Biochemist: Which surface of the target, the molybdopterin synthase sulfur carrier subunit from Gammaproteobacteria, does this nanobody cover?

Structural biologist: A helical stretch and the loops beside it, with both polar and hydrophobic side chains. Every structure and binding outcome here is computed from a model of the interface, and none is measured.

Biochemist: The target sequence is: MKANQIHIRFFASLREAVGCAELVQPLSEACQAADLLTMLANRKELAAVDFAERNLLVAINQQLAGWQDWVTPGDEVAFFPPVTGG

The starting nanobody is: QVQLQESGGGLVQAGGSLRLSCATSTHILSLNAMAWFRQAPGKEREFVAVLYPLVGIADYANSVKNRFTISRDNAKNTVYLQMNSLKPEDTAVYYCAALTRPAAVDRPENYANWGQGTQVTVSS

Here is the predicted structure of the unmutated complex.
Amino acid sequence: MKANQIHIRFFASLREAVGCAELVQPLSEACQAADLLTMLANRKELAAVDFAERNLLVAINQQLAGWQDWVTPGDEVAFFPPVTGG
Amino acid sequence: QVQLQESGGGLVQAGGSLRLSCATSTHILSLNAMAWFRQAPGKEREFVAVLYPLVGIADYANSVKNRFTISRDNAKNTVYLQMNSLKPEDTAVYYCAALTRPAAVDRPENYANWGQGTQVTVSS
Repeated sequence: MKANQIHIRFFASLREAVGCAELVQPLSEACQAADLLTMLANRKELAAVDFAERNLLVAINQQLAGWQDWVTPGDEVAFFPPVTGG
Repeated sequence: QVQLQESGGGLVQAGGSLRLSCATSTHILSLNAMAWFRQAPGKEREFVAVLYPLVGIADYANSVKNRFTISRDNAKNTVYLQMNSLKPEDTAVYYCAALTRPAAVDRPENYANWGQGTQVTVSS
């Protein structure tokens, strides 16, 4: 049973910085999207990625979301940089 | 274990401003949240403001929204609370707290790491 995890997808320059298009993150209880990114940033294999300087966006199950929105085990969560501002 | 130390409290007239500081022993980008709570005499600690350090967003209790601003200096491992347009009802001991696991950020019982508090007194 794999319901105790989140499927993570990375896009664009973030995917390049991370070095892969997707990851699986163990998660047994709901958390906010900001907590999820903090968990990823604290993984040793991602220590060189500077998540804080990218002004990232988050989508939960293919819908644009906020950082205080909740993710639950089994969700698909995408992180991506914003389109150039102009 | 995160050690926290507040500073910057004092006596100020209504309408005035103060900036509180909270120095931490750890890199703040690794924390789930940094928050300010306050406690007036005879009352329970109440949520004031929170910063999510990695993503850089903040949230506030309705009673302080648009008057207080939480910010950070990552190089100094320090969080600030700028308090403007202070009112007598803002009088309290202000506590800095750090969250090191996912949990609701506005619940004092979820925080295991607290500073000693700094007194803010707003005279009318």

Numbering runs sequentially along each chain, without an antibody scheme. Each step changes the reference, meaning the best design so far. What does Pro102→Thr/Ala103→Phe in CDR3 do?

Structural biologist: It is predicted to diminish binding greatly. In the reference, Pro102 rests against the target's Cys31 and Asp35, and Ala103 grazes Asp35. The variant cannot be placed reliably, and either the lost proline ring or the bulky phenylalanine could be responsible.

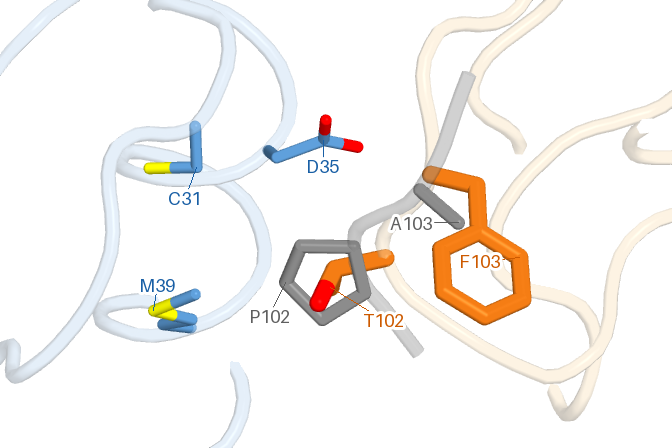
Pro102→Thr/Ala103→Phe near the target's Cys31, Asp35 and Met39, with old side chains gray, new ones orange and target residues blue. These views use one predicted model apiece and draw its polar contacts as dashes; a bond that most other predictions lack is treated as absent in the text.

Biochemist: What about Val105→Ala, in the same loop?

Structural biologist: That is expected to hurt badly. Both side chains only brush the target's Gln32. Elsewhere, the binder's Ala104 gains contact with target Trp70, while its Tyr52 loses a hydrogen bond to target Gln68. Valine may help position its neighbors, though the contacts hardly explain so large a loss.

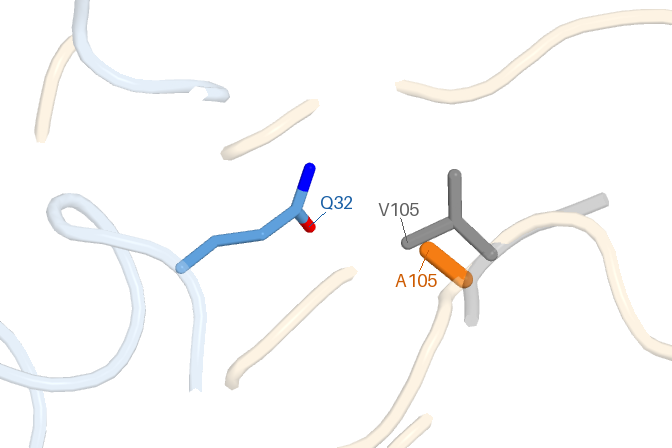
Val105→Ala beside the target's Gln32.

Biochemist: And Ser30→Gly/Asp59→Trp, across CDR1 and CDR2?

Structural biologist: The pair is predicted to be strongly deleterious, leaving the binding geometry uncertain. Ser30 hydrogen-bonds through its backbone to the target's Asn42, and Asp59 bonds to the target's Gln68. Glycine keeps that backbone but adds flexibility, while tryptophan removes the carboxylate. Their effects can't be separated.

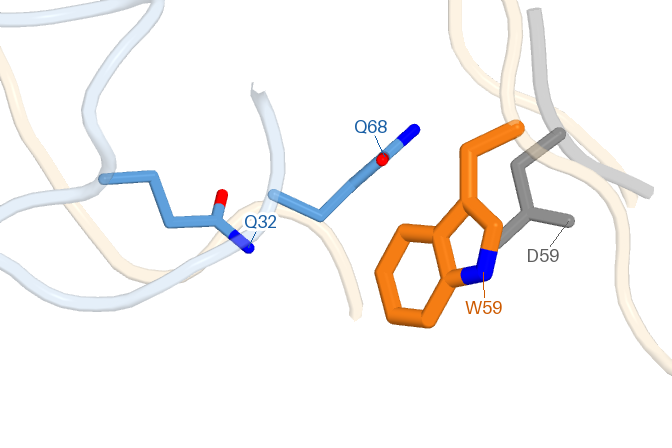
Asp59→Trp with the target's Gln32 and Gln68.

Biochemist: How does Ile57→Val in CDR2 fare?

Structural biologist: It is predicted to destabilize the complex. Both residues lie against the target's Trp67, but valine is a carbon shorter and probably covers less of the ring. The starting design remains the reference.

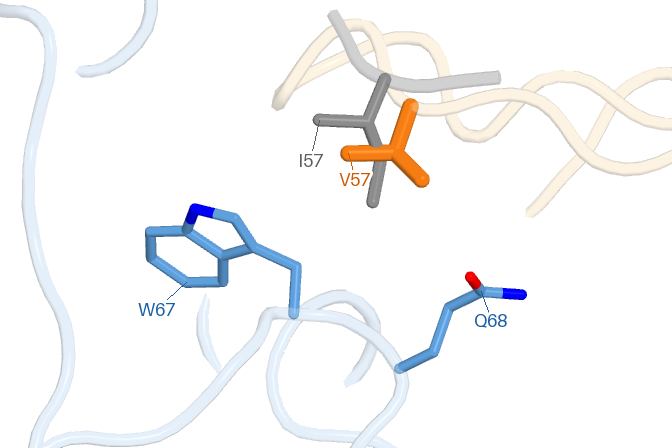
Ile57→Val near the target's Trp67 and Gln68.

Biochemist: Next is Leu31→Asn/Leu54→Gln.

Structural biologist: A large drop in binding is predicted. Leu31 in CDR1 only skims the target's Thr38, but Leu54 in CDR2 nestles among its Leu37, Thr38, Ala41, Phe51 and Ala52. No dependable pose emerges with the amides. Disturbing that largely hydrophobic contact is a plausible cause, though the change at 31 may contribute.

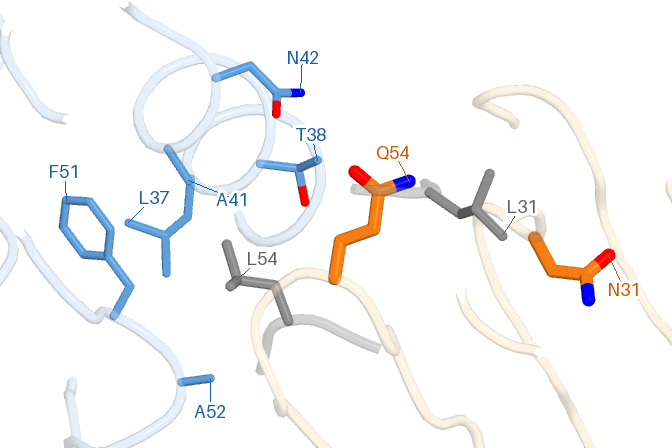
Leu31→Asn/Leu54→Gln by the target's Leu37, Thr38, Ala41, Asn42, Phe51 and Ala52.

Biochemist: What happens with Leu31→Tyr/Ala103→Arg?

Structural biologist: This is expected to hurt severely. The original residues sit at the fringe, by the target's Thr38 and Asp35 respectively. Arginine might seem a natural partner for aspartate, but the model finds no convincing arrangement, and those light contacts don't reveal why.

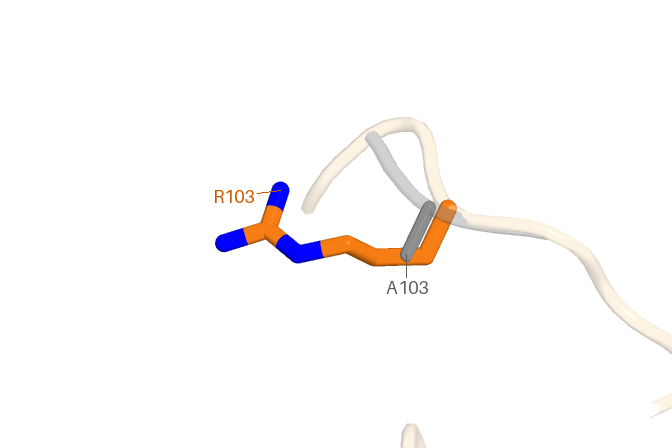
Ala103→Arg laid onto the earlier design's pose, with no target residue close enough to draw.

Biochemist: And Leu54→Thr on its own?

Structural biologist: It is predicted to diminish binding sharply, with the pose left in doubt. Threonine is short and branches close to the backbone, so it probably cannot fill leucine's place against the target's Leu37 and Phe51.

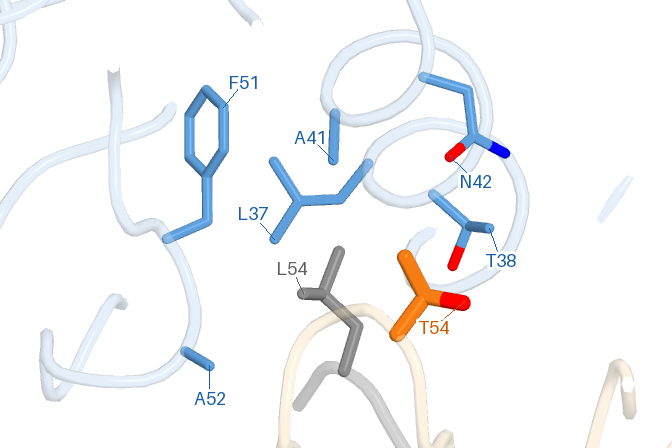
Leu54→Thr among the target's Leu37, Thr38, Ala41, Asn42, Phe51 and Ala52.

Biochemist: What does Tyr52→Ala in CDR2 do?

Structural biologist: The complex is predicted to be greatly destabilized. Tyr52 presses against the target's Gln32, Ala34 and Gln68, and hydrogen-bonds to both glutamines. A methyl group offers neither the broad ring nor the hydroxyl, which may be why the variant has no trustworthy placement.

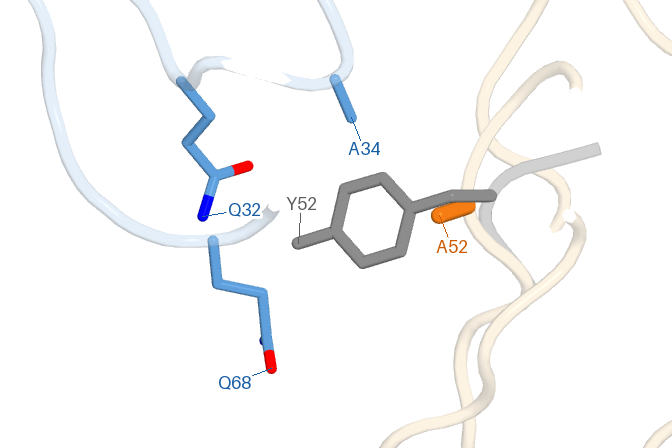
Tyr52→Ala laid onto the earlier design's pose, with the target's Gln32, Ala34 and Gln68.

Biochemist: How about Asn32→Arg in CDR1?

Structural biologist: That is predicted to be highly deleterious, and its pose is unresolved. The binder's Asn32 hydrogen-bonds to the target's Asp35. Arginine has a complementary charge, but may be too long for a gap that a short amide bridges. We still keep the starting design.

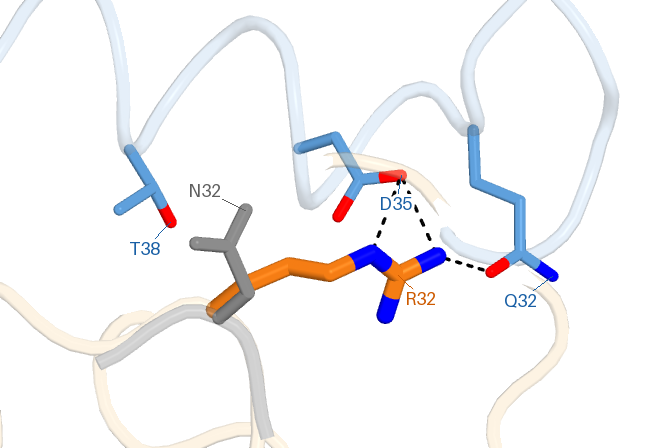
Asn32→Arg near the target's Gln32, Asp35 and Thr38.

Biochemist: Then comes Tyr52→Trp/Leu54→Arg.

Structural biologist: Together they are predicted to boost binding, and this becomes the reference. The pose shifts. Trp52 gives up tyrosine's hydrogen bonds to the target's glutamines, bonds to Asp35 instead, and lies against Ala34 and Trp67. Arg54 keeps contact with the target's Thr38 and Ala41 and hydrogen-bonds to Asn42, but leaves Leu37, Phe51 and Ala52.

The binder's Val55 moves from target Trp67 to Leu37, taking over part of leucine's former patch. In CDR3, Ala104 meets target Trp70, and the Val105 backbone bonds to target Gln32. Indole and arginine both combine nonpolar surface with hydrogen-bond donors, which seems to suit this mixed helix face, but neither gets the credit alone.

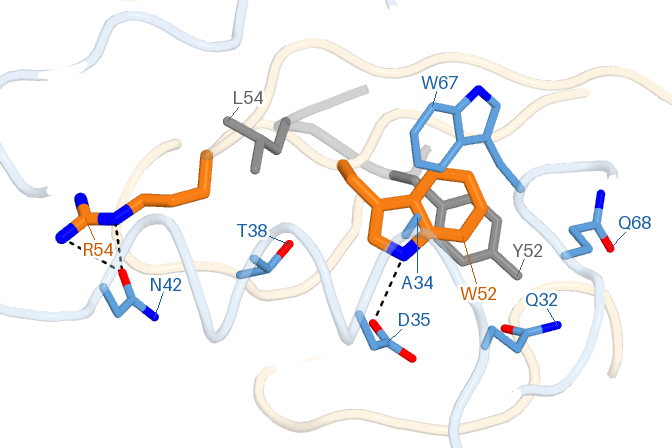
Tyr52→Trp/Leu54→Arg with the target's Gln32, Ala34, Asp35, Thr38, Asn42, Trp67 and Gln68.

Biochemist: From that reference, what does Ile57→Phe do?

Structural biologist: It is expected to hurt a great deal. Ile57 still leans on the target's Trp67, and the phenylalanine variant has no reliable pose. With valine also unfavorable earlier, I infer that this spot prefers isoleucine's size and shape.

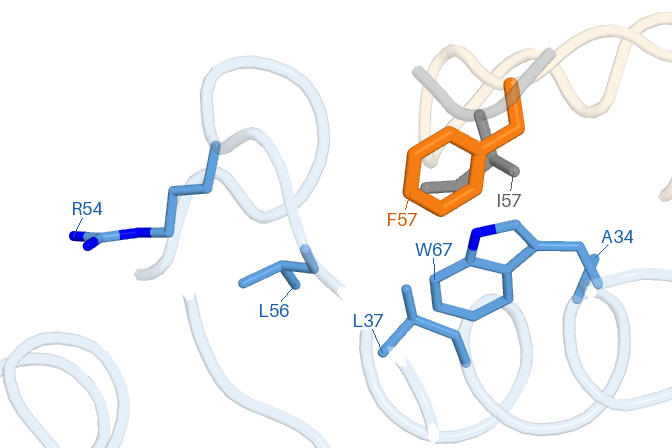
Ile57→Phe near the target's own Ala34, Leu37, Arg54, Leu56 and Trp67.

Biochemist: And Trp52→Tyr, restoring the original residue?

Structural biologist: Predicted binding is greatly diminished, and the placement becomes uncertain. Tyrosine may be unable to reproduce the indole's bond to the target's Asp35 while covering Ala34 and Trp67. This variant is simply the starting design with Arg54, so the arginine appears to need Trp52 alongside it.

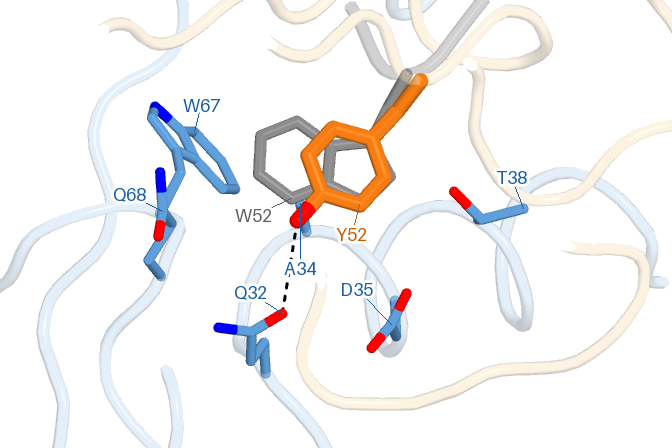
Trp52→Tyr with the target's Gln32, Ala34, Asp35, Thr38, Trp67 and Gln68.

Biochemist: What about Arg54→Phe/Asp59→Asn?

Structural biologist: That pair is predicted to destabilize the complex severely, with no clear way of docking. Phenylalanine cannot make arginine's hydrogen bond to the target's Asn42. Asparagine could in principle retain the bond to the target's Gln68, but lacks aspartate's charge. Either change may matter.

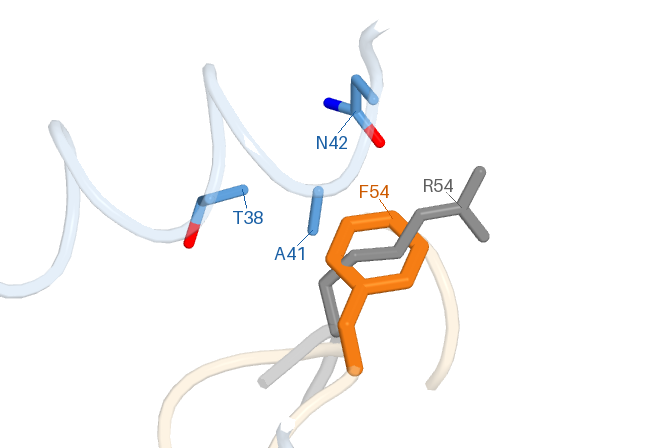
Arg54→Phe laid onto the earlier design's pose, with the target's Thr38, Ala41 and Asn42.

Biochemist: How does Trp52→Tyr/Gly56→Ser come out?

Structural biologist: It is predicted to be very deleterious. The indole that bonds to the target's Asp35 is removed, and Gly56, which just reaches the target's Ala52, gains a side chain. The pose is doubtful, as with tyrosine alone, so serine offers no apparent rescue and its own effect is unknown.

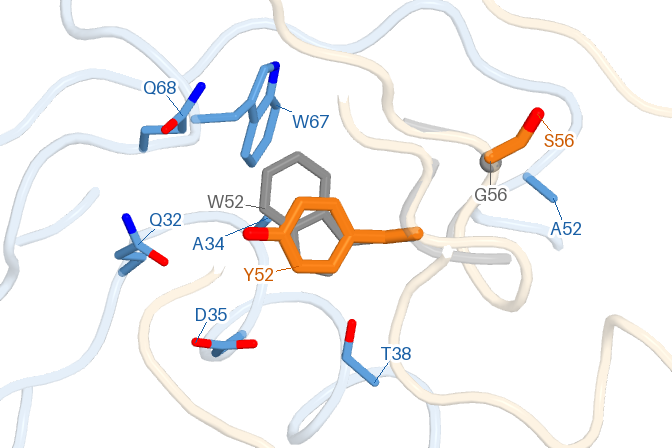
Trp52→Tyr/Gly56→Ser near the target's Gln32, Ala34, Asp35, Thr38, Ala52, Trp67 and Gln68.

Biochemist: And Val55→Leu/Pro102→Glu?

Structural biologist: These are expected to hurt greatly, and the model cannot settle the complex. Val55 fits against the target's Leu37 and Phe51, where leucine might be crowded. Glutamate would put a negative charge beside the target's Asp35, where proline sits. Both explanations are plausible, and neither is isolated.

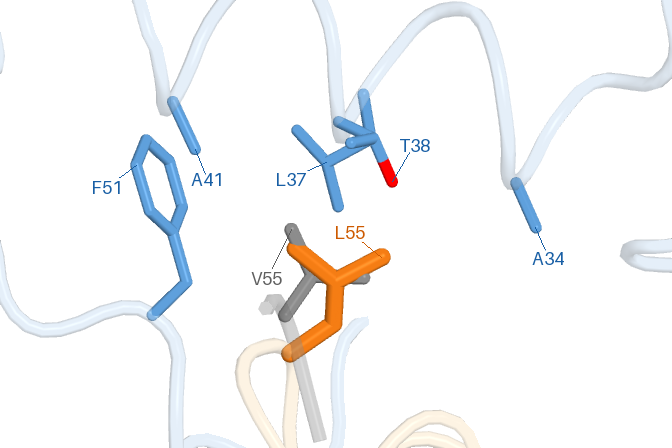
Val55→Leu near the target's Ala34, Leu37, Thr38, Ala41 and Phe51.

Biochemist: What does Ala104→Trp/Val105→Gln do in CDR3?

Structural biologist: It is predicted to diminish binding steeply. Ala104 sits against the target's Trp70, while Val105 contacts target Gln68 and bonds to Gln32 through its backbone. The larger side chains may keep the loop from approaching so closely, but without a credible pose that remains a guess.

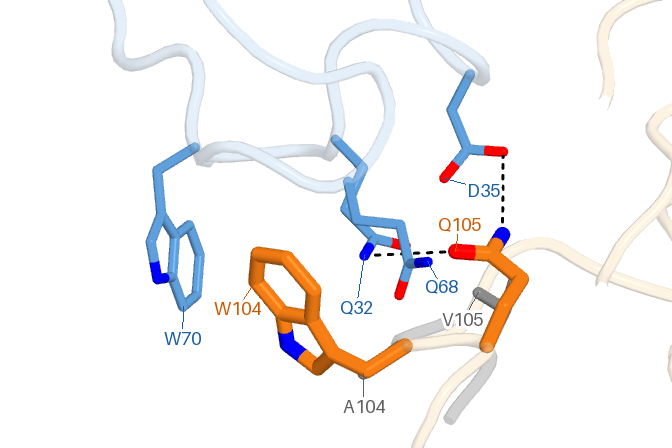
Ala104→Trp/Val105→Gln with the target's Gln32, Asp35, Gln68 and Trp70.

Biochemist: And Ala104→Ile by itself?

Structural biologist: That is predicted to be deleterious. Isoleucine keeps the contact with the target's Trp70 but gains no new partner, so I suspect a small side chain fits better. The reference remains the design with Trp52 and Arg54.

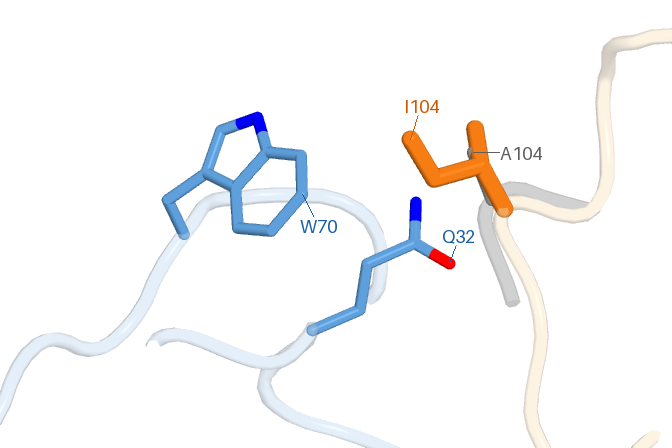
Ala104→Ile beside the target's Gln32 and Trp70.

Biochemist: What about Pro102→Ala?

Structural biologist: It is expected to help, and is carried into the reference. Alanine rests on the target's Asp35 just as proline does, so the contacts don't explain the gain. A small, uncharged residue without proline's ring might let CDR3 settle more comfortably. The earlier threonine and glutamate came with other changes, so they don't test that idea.

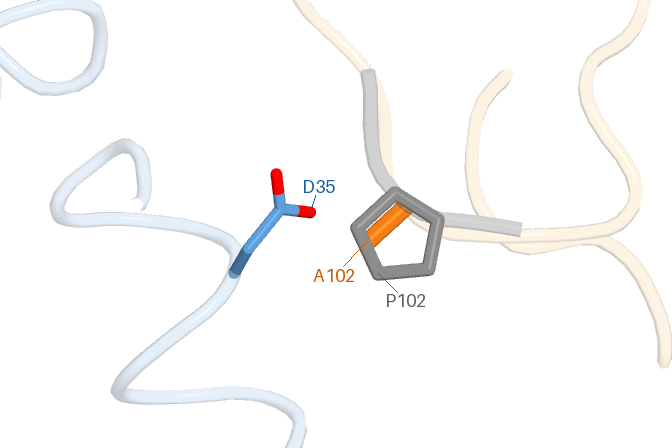
Pro102→Ala beside the target's Asp35.

Biochemist: How does Asn32→Leu fare?

Structural biologist: The complex is predicted to be destabilized, so we keep asparagine. Leucine is similar in size but cannot make its hydrogen bond to the target's Asp35, and merely grazes Asp35 and Thr38. The binder's Trp52 also loses contact with target Gln68. Together with the arginine result, this suggests the position needs a short polar side chain.

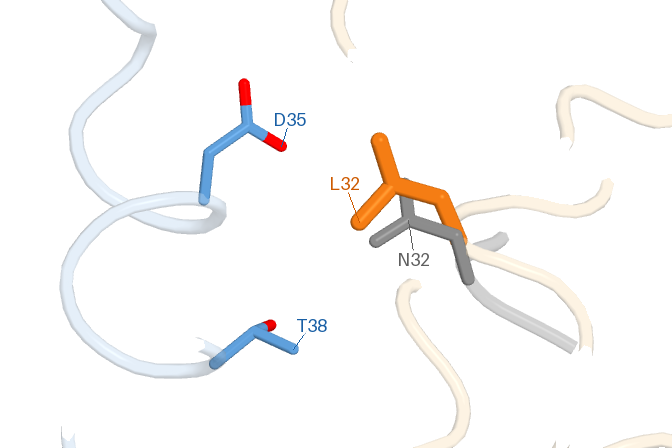
Asn32→Leu near the target's Asp35 and Thr38.

Biochemist: Which design is best overall?

Structural biologist: The one carrying Tyr52→Trp/Leu54→Arg/Pro102→Ala. It is predicted to bind far better than the start, and its interface is modeled with confidence.

Its sequence is: QVQLQESGGGLVQAGGSLRLSCATSTHILSLNAMAWFRQAPGKEREFVAVLWPRVGIADYANSVKNRFTISRDNAKNTVYLQMNSLKPEDTAVYYCAALTRAAAVDRPENYANWGQGTQVTVSS

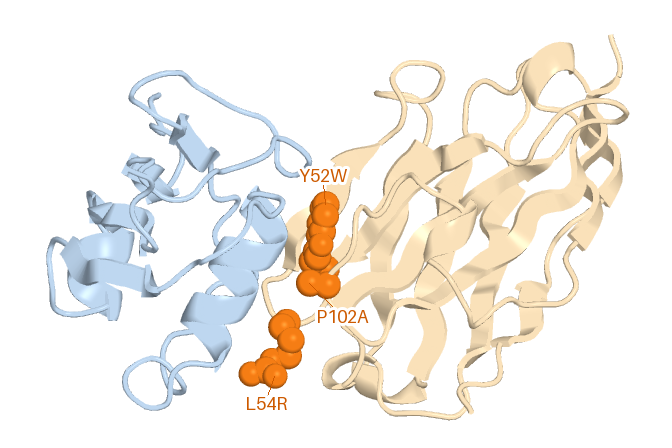
The whole final complex, with the target pale blue, the binder pale orange and side chains that differ from the start as orange spheres.

Biochemist: So what does this target want from a binder?

Structural biologist: The predictions favor hydrogen-bond donors facing its helix, with closely fitted hydrophobic residues alongside. The target's Asp35 accepts bonds from the binder's short Asn32 and from Trp52, whose ring also covers target Ala34, Trp67 and Gln68. Paired with that tryptophan, Arg54 lies along target Thr38 and reaches Asn42.

Nearby, the models favor medium aliphatic side chains, with Val55 against target Leu37 and Phe51, and Ile57 against Trp67. Asp59 supplies a polar partner for target Gln68. In CDR3 they favor small alanines at 102 and 104, against target Asp35 and Trp70, and valine at 105, whose backbone bonds to target Gln32.

They argue against a long or nonpolar residue at binder position 32, shrinking the ring at 52, keeping Arg54 without Trp52, swapping Ile57 for valine or phenylalanine, enlarging Ala104 or trimming Val105.